# Tuning an antibody against 5-carboxymethyl-2-hydroxymuconate isomerase

The target, 5-carboxymethyl-2-hydroxymuconate isomerase from Pseudomonadota: MPHLIIEYSPGLFQPDDLAPTLAEANAALVASGAIQKEADLKSRMIALDTIRVGTEDALRGFVYAQLRVLPGRSEETRAAMTACVADVLRKRCGRPPGMQVQLSVEIVEMERASYVKEVL

The starting antibody Fv, with VH and VL each numbered sequentially: VH: QVQLVESGPALVKPTQTLTLTCSFSGFSLSTSIVSVSWIRQPPGKALEWLALILTSDTKYYSSSLKTRLTISKDTSKSQVVLTMTNMDPVDTATYYCARKSFNVDEGDRQSELWGRGTLVTVSS VL: QPVLTQPPSASGTPGQRVTISCSGSSSNLEFNGVSWYQQVPGTAPKLLIYGNDDRSSGVPDRFSGSKSATSASLAISGLQSEDEADYYCAANVIDGAIQRVFGGGTKLTVL

Modelled complex:
Amino acid sequence: MPHLIIEYSPGLFQPDDLAPTLAEANAALVASGAIQKEADLKSRMIALDTIRVGTEDALRGFVYAQLRVLPGRSEETRAAMTACVADVLRKRCGRPPGMQVQLSVEIVEMERASYVKEVL
Amino acid sequence: QVQLVESGPALVKPTQTLTLTCSFSGFSLSTSIVSVSWIRQPPGKALEWLALILTSDTKYYSSSLKTRLTISKDTSKSQVVLTMTNMDPVDTATYYCARKSFNVDEGDRQSELWGRGTLVTVSS
Amino acid sequence: QPVLTQPPSASGTPGQRVTISCSGSSSNLEFNGVSWYQQVPGTAPKLLIYGNDDRSSGVPDRFSGSKSATSASLAISGLQSEDEADYYCAANVIDGAIQRVFGGGTKLTVL
């Protein structure tokens, strides 16, 4: 049931780095112990075409991850999960010359009553 | 084909620092996504987890022992090393390393491989 | 500090079904996967079950796992003499950082 959604601005990841980044992020989350079944963790990377960071004309980019989980985990557990993802992205995210890159990761709790999951 | 072997001293005196090495063959720490753990078992007693390192270099330690433990990896030597300071006779145990694989290309179900273990006796 | 509690022993006769329980002292186990290990005396532990109910490679289907919010169970059906071993449950829990916790172990005797 957890979903990991990683959005990134142009130039921050090479095509060959996408699958390894997802594999490493999933491994870190499973190793945290906060995922009961490893197969339930669904992750993707989304390349963005059009971005804007602030109002100045500066060379800027970002990588943003949203980890969507059902409620019930402690605040401490949620912080550990976002830290795991942040560590992976900090390692894997590119640093194009002259570009300031911002990294952010957050938990978004899903509403249990309106969440449907099944195997087809 | 994949193997883990623990190595280190069989006998350590109280207060000394223990250094254990887990050596691998059949996979690469630089290209594999794995976790390597250290677990110990005192004679006739339960398993006790000590530490874990991921190939990303993320590290976790047993909260009760964390001030005494350091885990590290050496990818060029295919090794994971655990040090444990201020050894005491109660630390006498068989020490195991174990690997869990998260590699995208692995064809098996989730797998976990353990070494044979190495007995460390702490005695004057 | 999280603790996983197992009965210290269990027994059965060949062909019977035996269950071994594993209960947590913390509701944090609700969201954490449980593993089961078999250890024949003098050998390293062997992973049987991971993710509450998934069998590791090469493990016969007479071994099965289940879990509720704060407890897990290993079931062994068609009990055989070679099943005589120590059995451990384990889970990762978060207490400031990841902690892998093992149960105290259950000695299974096949009568």

Every structure and binding outcome here comes from computation, not experiment.

## Round 1

Glutamate goes in place of VL Asp53, which forms a salt bridge with target Lys37. The mutation is predicted to be unfavorable for binding, so the starting design remains the incumbent. No reliable pose emerges. Since the charge is unchanged, side-chain length may matter here.

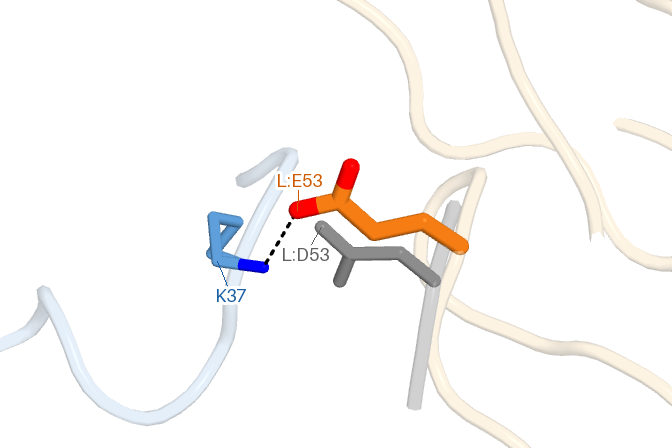
VL Asp53 to glutamate beside target Lys37, with the old side chain gray, the new one orange and the target blue. Dashes in these pictures mark polar contacts in a single prediction; the discussion ignores those that don't recur across predictions.

## Round 2

Arginine replaces VH Ile33, tyrosine VL Asn92 and threonine VL Ile98. The originals respectively pack against target Ala23, hydrogen-bond to the Ala31 backbone while touching Gly33, and rest on Ser32. With these mutations, the modelled complex is far weaker. Its pose is uncertain, perhaps because arginine and tyrosine crowd a surface of small residues.

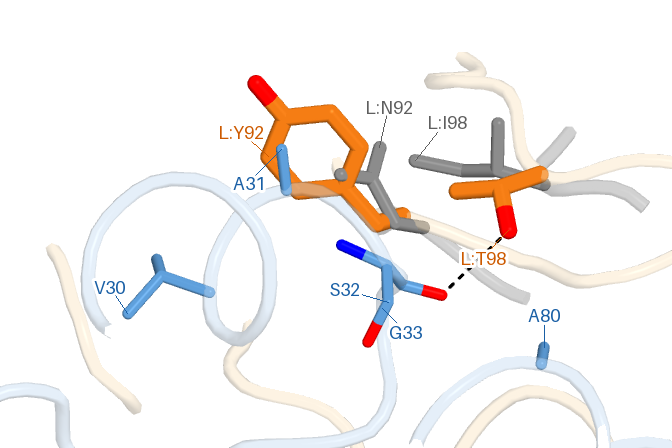
Tyrosine at VL 92 and threonine at VL 98 near target Ala31, Ser32 and Gly33.

## Round 3

Arginine replaces VL Glu30, whose backbone hydrogen-bonds to target Gln36, and isoleucine replaces VL Phe31, which lies against target Gly72 and Arg73. This mutant should bind far less avidly than the incumbent. It cannot be placed reliably; the charge reversal or the missing ring could be responsible.

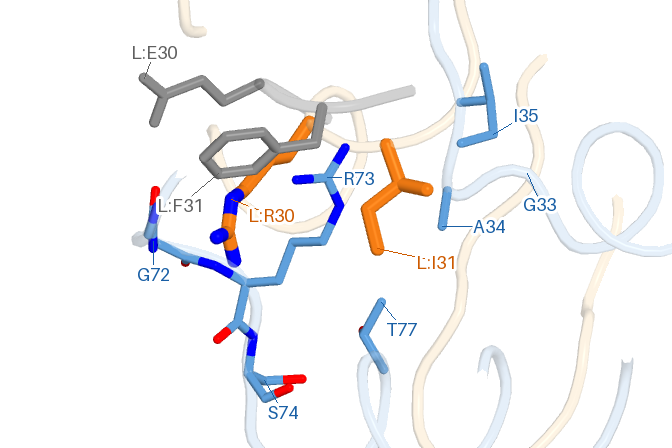
Arginine at VL 30 and isoleucine at VL 31, overlaid on the incumbent's pose near target Gly72 and Arg73.

## Round 4

Methionine replaces VH Leu54, which covers target Ala28 and Ala31. Serine replaces VL Phe31, and tyrosine replaces VL Ile94, which sits against target Glu76, Thr77 and Ala80. The combination is predicted to be strongly unfavorable for binding. The pose is unresolved, and with several packing residues changed, none can be singled out.

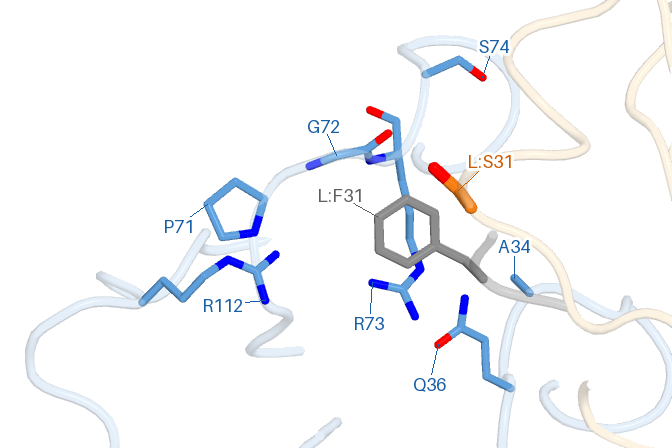
Serine at VL 31 near target Pro71, Gly72 and Arg73.

## Round 5

Proline in place of VL Phe31 is the only mutation. When it is introduced, the computed complex is much weaker. No dependable pose is found. Proline removes the flat ring that lay on target Gly72 and Arg73 and also constrains the backbone, and either could hurt.

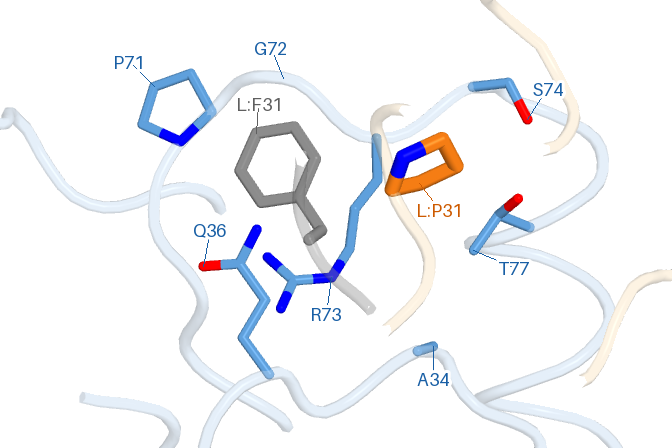
Proline at VL 31 near target Gln36, Gly72 and Arg73.

## Round 6

In VL, threonine replaces Phe31, tyrosine replaces Asn92, and histidine replaces Ala97, which only grazes target Glu76. The mutant is expected to bind much less avidly than the incumbent. Its placement is uncertain. Phe31 and Asn92, both changed in earlier setbacks, are the likelier suspects.

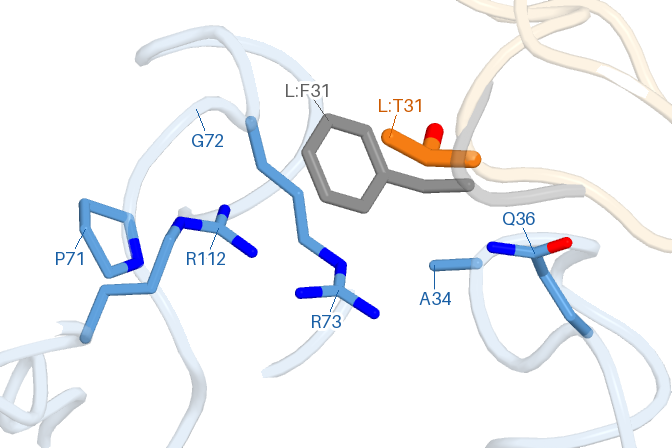
Threonine at VL 31, overlaid on the incumbent's pose near target Gly72 and Arg73.

## Round 7

Alanine goes in place of VH Thr58, which has no lasting target contact. This is predicted to favor binding, and the mutant becomes the incumbent.

Alanine makes no steady contact either. Elsewhere, VL Asn32 gains a hydrogen bond to the target Gly33 backbone, while packing is lost between VH Ser56 and target Glu24, and between VL Asn92 and target Gly33. These shifts do not clearly explain the gain.

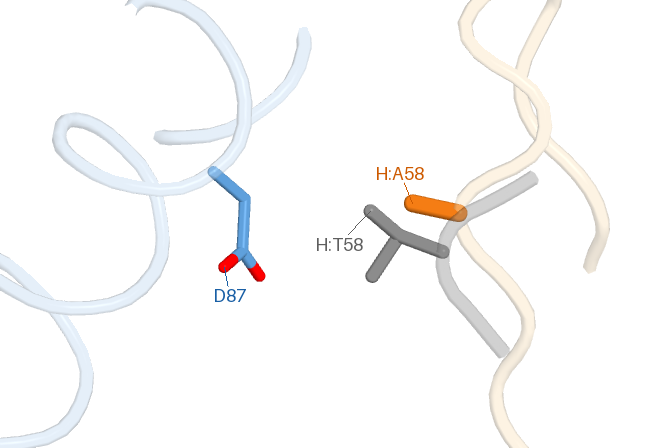
Alanine at VH 58, with target Asp87.

## Round 8

In VL, tryptophan replaces Phe31, leucine replaces the newly hydrogen-bonded Asn32, and alanine replaces Ile94 against the target's Glu76–Ala80 stretch. With these mutations, the predicted complex is far weaker. No convincing pose appears. Tryptophan may be too large, or alanine too small to maintain the packing.

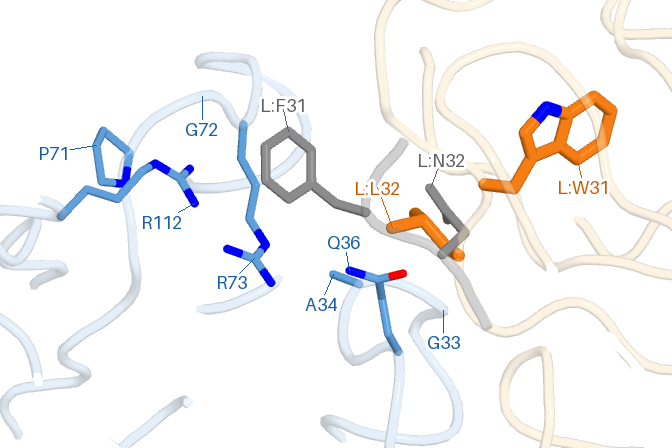
Tryptophan at VL 31 and leucine at VL 32, overlaid on the incumbent's pose near target Gly33, Gly72 and Arg73.

## Round 9

Glutamate replaces VH Ser56, whose backbone now hydrogen-bonds to target Lys91. This mutant should bind far less avidly than the incumbent. The model cannot settle on a pose. Although a lysine is close, so is target Glu24, and repulsion or crowding plausibly outweighs any attraction.

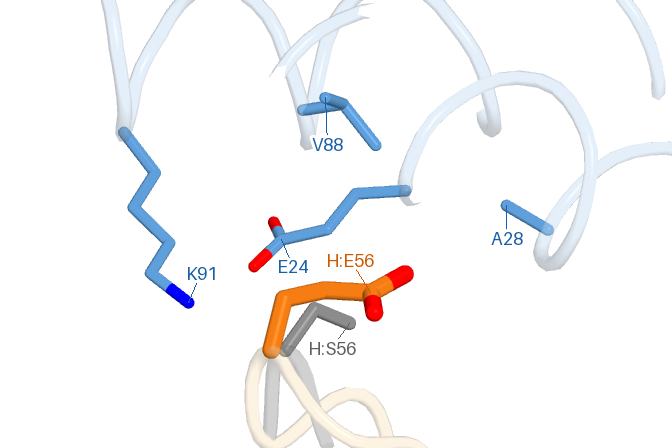
Glutamate at VH 56, overlaid on the incumbent's pose near target Glu24 and Lys91.

## Round 10

Tyrosine replaces VH Phe102, which packs against target Ala27 and Val30, and glutamine replaces VH Arg109, which has no steady contact. The pair is predicted to be favorable for binding, and both are carried forward.

Tyr102 keeps the old packing and reaches target Ala31, while VH Leu54 loses target Ala28. Gln109 remains out of contact. The ring's added reach may help, but the two mutations cannot be separated.

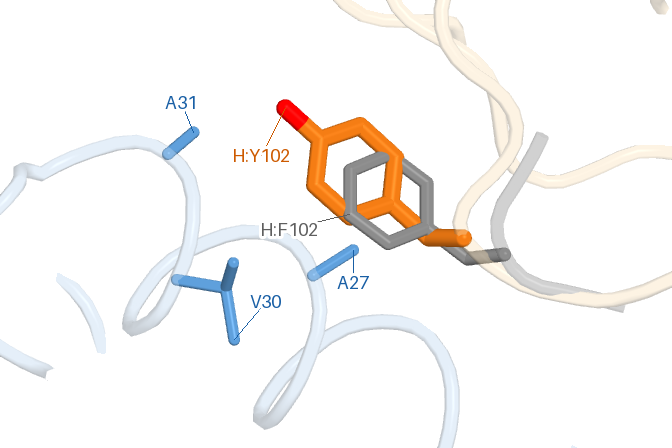
Tyrosine at VH 102 against target Ala27, Val30 and Ala31.

## Round 11

In VH, proline replaces Ser56, now just brushing target Glu24 and Lys91, and tryptophan replaces Tyr102. Tyrosines replace VL Asn52 and Asn92, which hydrogen-bond to target Gln36 and the Ala31 backbone respectively. With all four, the modelled complex is much weaker. It has no trustworthy pose, possibly because so much bulk is added at close contacts.

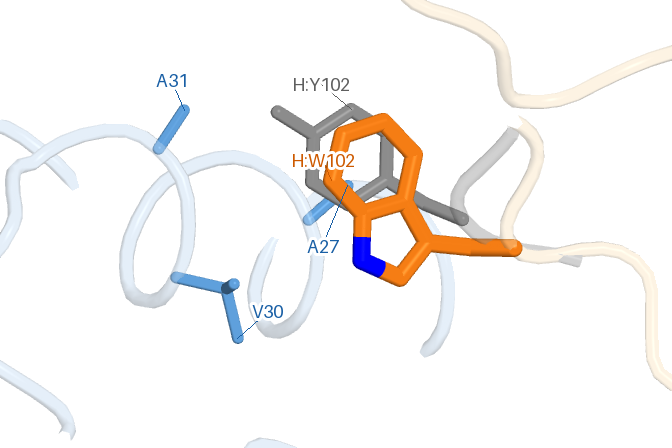
Tryptophan at VH 102 near target Ala27, Val30 and Ala31.

## Round 12

Aspartate replaces the non-contacting VH Ser101, and VH Tyr102 reverts to phenylalanine. Leucine replaces VL Ile94, now against target Ser32, Glu76 and Ala80, and asparagine replaces VL Asp95, which skims target Glu76. The mutant should bind far less avidly than the incumbent. Its pose is indeterminate. Leucine's different branching might fit poorly, but it is not tested alone.

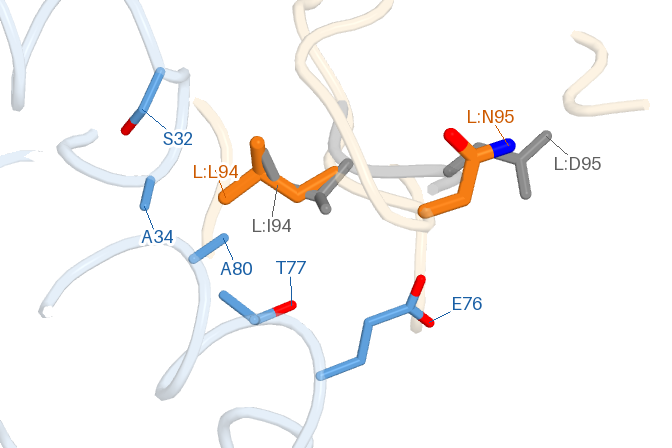
Leucine at VL 94 and asparagine at VL 95 near target Glu76, Thr77 and Ala80.

## Round 13

In VL, serine replaces Gly51, glutamate Asp95 and lysine Gly96. The glycines hydrogen-bond through their backbones to target Lys37 and Glu76 respectively. The set is predicted to be strongly unfavorable for binding.

Ser51 keeps its bond and adds packing on Lys37, and Glu95 still only skims Glu76. Lys96, however, loses Glu76 despite the complementary charge. VL Ile94 also slips off Glu76, and at target Gly33, VL Asn32 loses its bond as VL Asn92 gains packing. The CDR-L3 loop may depend on glycine's flexibility.

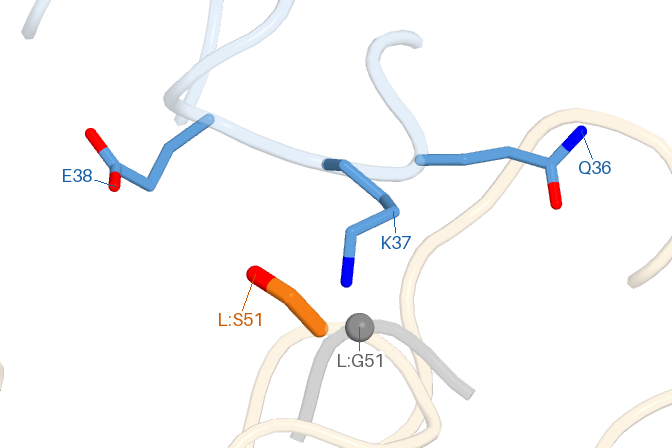
Serine at VL 51 beside target Gln36, Lys37 and Glu38.

## Round 14

Serine replaces both the non-contacting VH Asp105 and VL Gly33, which lightly touches target Gly33, Ile35 and Gln36. Leucine replaces VL Asp95. With these mutations, the predicted complex is tighter, giving a new incumbent.

Ser33 packs against target Gln36 and hydrogen-bonds to its backbone, while VL Glu30 and Asn52 lose their bonds to that residue. VL Phe31 gains a backbone bond with target Ile35, VH Tyr102 loses target Ala31, and VH Glu106 approaches the like-charged target Glu38. Ser105 makes no steady contact and Leu95 only grazes target Glu76. Ser33 is a plausible contributor, though shedding two negative charges could also help.

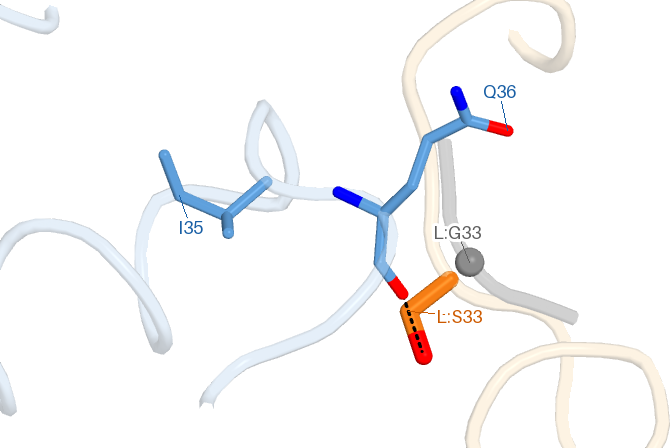
Serine at VL 33 beside target Ile35 and Gln36.

## Round 15

Leucine replaces VL Asn32, bonded to the target Gly33 backbone, and valine replaces VL Ile94, which touches target Ser32, Glu76, Thr77 and Ala80. The mutant should bind about as well as the incumbent, which stays.

Leu32 makes only glancing contact, Val94 keeps all but Ser32, and VL Phe31 loses its bond with target Ile35. VL Glu30 gains a salt bridge with target Arg112, and VL Lys67 packs on target Gln36, perhaps compensating. Asn32's bond appears dispensable in this setting.

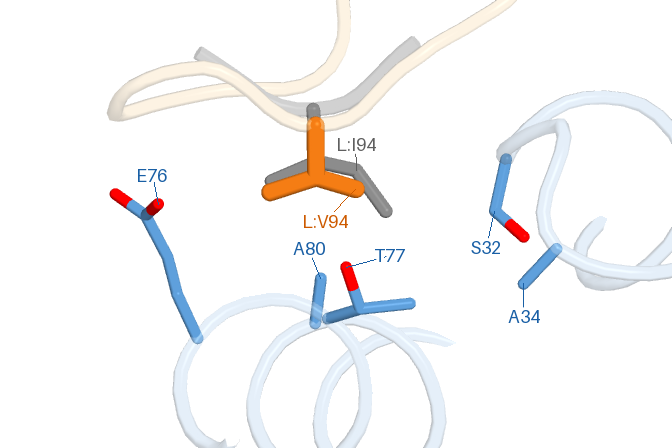
Valine at VL 94 near target Ser32, Glu76, Thr77 and Ala80.

## Round 16

Valine again replaces VL Ile94. In VH, serine replaces Thr55, histidine Tyr60 and aspartate Ser101; of these, only Tyr60 brushes the target, at Cys84. The combination is predicted to favor binding and becomes the incumbent.

Val94 packs as in round 15, and the new VH residues make no steady contacts. VH Leu54 and Ser56 regain target Ala28 and Glu24, VH Glu106 packs on target Glu38, and VL Phe31 loses its bond with target Ile35. The gain may come indirectly, from better seating of the VH loops.

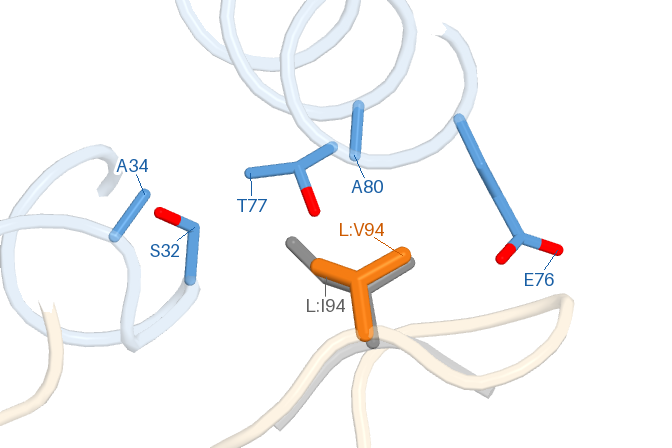
Valine at VL 94 against target Glu76, Thr77 and Ala80.

## Round 17

Lysine replaces VH Tyr102, which rests on target Ala27 and Val30. In VL, valine replaces Phe31, still on target Gly72 and Arg73 and now backbone-bonded to Gln36. Arginine replaces VL Gly51 beside target Lys37, and serine replaces the peripheral VL Leu95. With these mutations, the computed complex is far weaker. No reliable pose remains, plausibly because both aromatic rings are gone and a positive charge now faces Lys37.

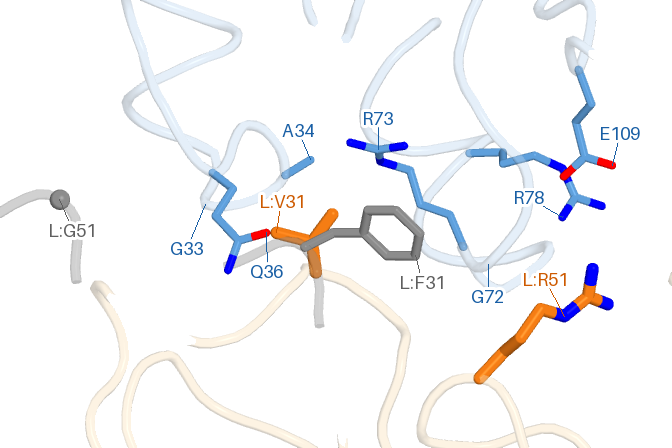
Valine at VL 31 and arginine at VL 51, with target Gln36, Gly72 and Arg73.

## What the predictions favor

The best design is the round 16 incumbent. It combines the mutations of rounds 7, 10, 14 and 16, and is predicted to bind far better than the start, with a confident interface.

Its sequence: VH: QVQLVESGPALVKPTQTLTLTCSFSGFSLSTSIVSVSWIRQPPGKALEWLALILSSDAKHYSSSLKTRLTISKDTSKSQVVLTMTNMDPVDTATYYCARKDYNVSEGDQQSELWGRGTLVTVSS VL: QPVLTQPPSASGTPGQRVTISCSGSSSNLEFNSVSWYQQVPGTAPKLLIYGNDDRSSGVPDRFSGSKSATSASLAISGLQSEDEADYYCAANVVLGAIQRVFGGGTKLTVL

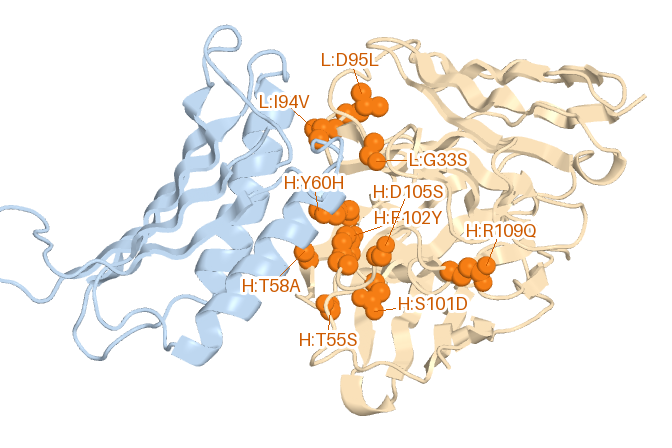
The final complex, with the target pale blue, the antibody pale orange and the changed side chains as orange spheres.

On the target's Ala23–Ser32 helix, the predictions favor hydrophobic packing from VH Ile33, VH Leu54 and VL Ile98, plus an aromatic ring at VH 102. Small polar residues, VH Ser56 and VL Asn92, suit its edges. Against target Glu76, Thr77 and Ala80, they favor valine or isoleucine at VL 94, with VL Gly96 supplying a backbone bond.

The target's Gly33–Lys37 loop appears to want hydrogen bonds, from VL residues 30 to 33, Gly51 and Lys67, and short acidic partners for Lys37 in VL Asp53 and Asp54. VL Phe31, on target Gly72 and Arg73, is worth keeping: every variant lacking it fares far worse, although only proline is tested alone.

The predictions argue against glutamate at VL 53 or VH 56 and, less firmly, against bulky replacements at VL 92 or 96. Improved designs keep the main packing contacts, and most of their mutations lie at the fringe of the interface or outside it.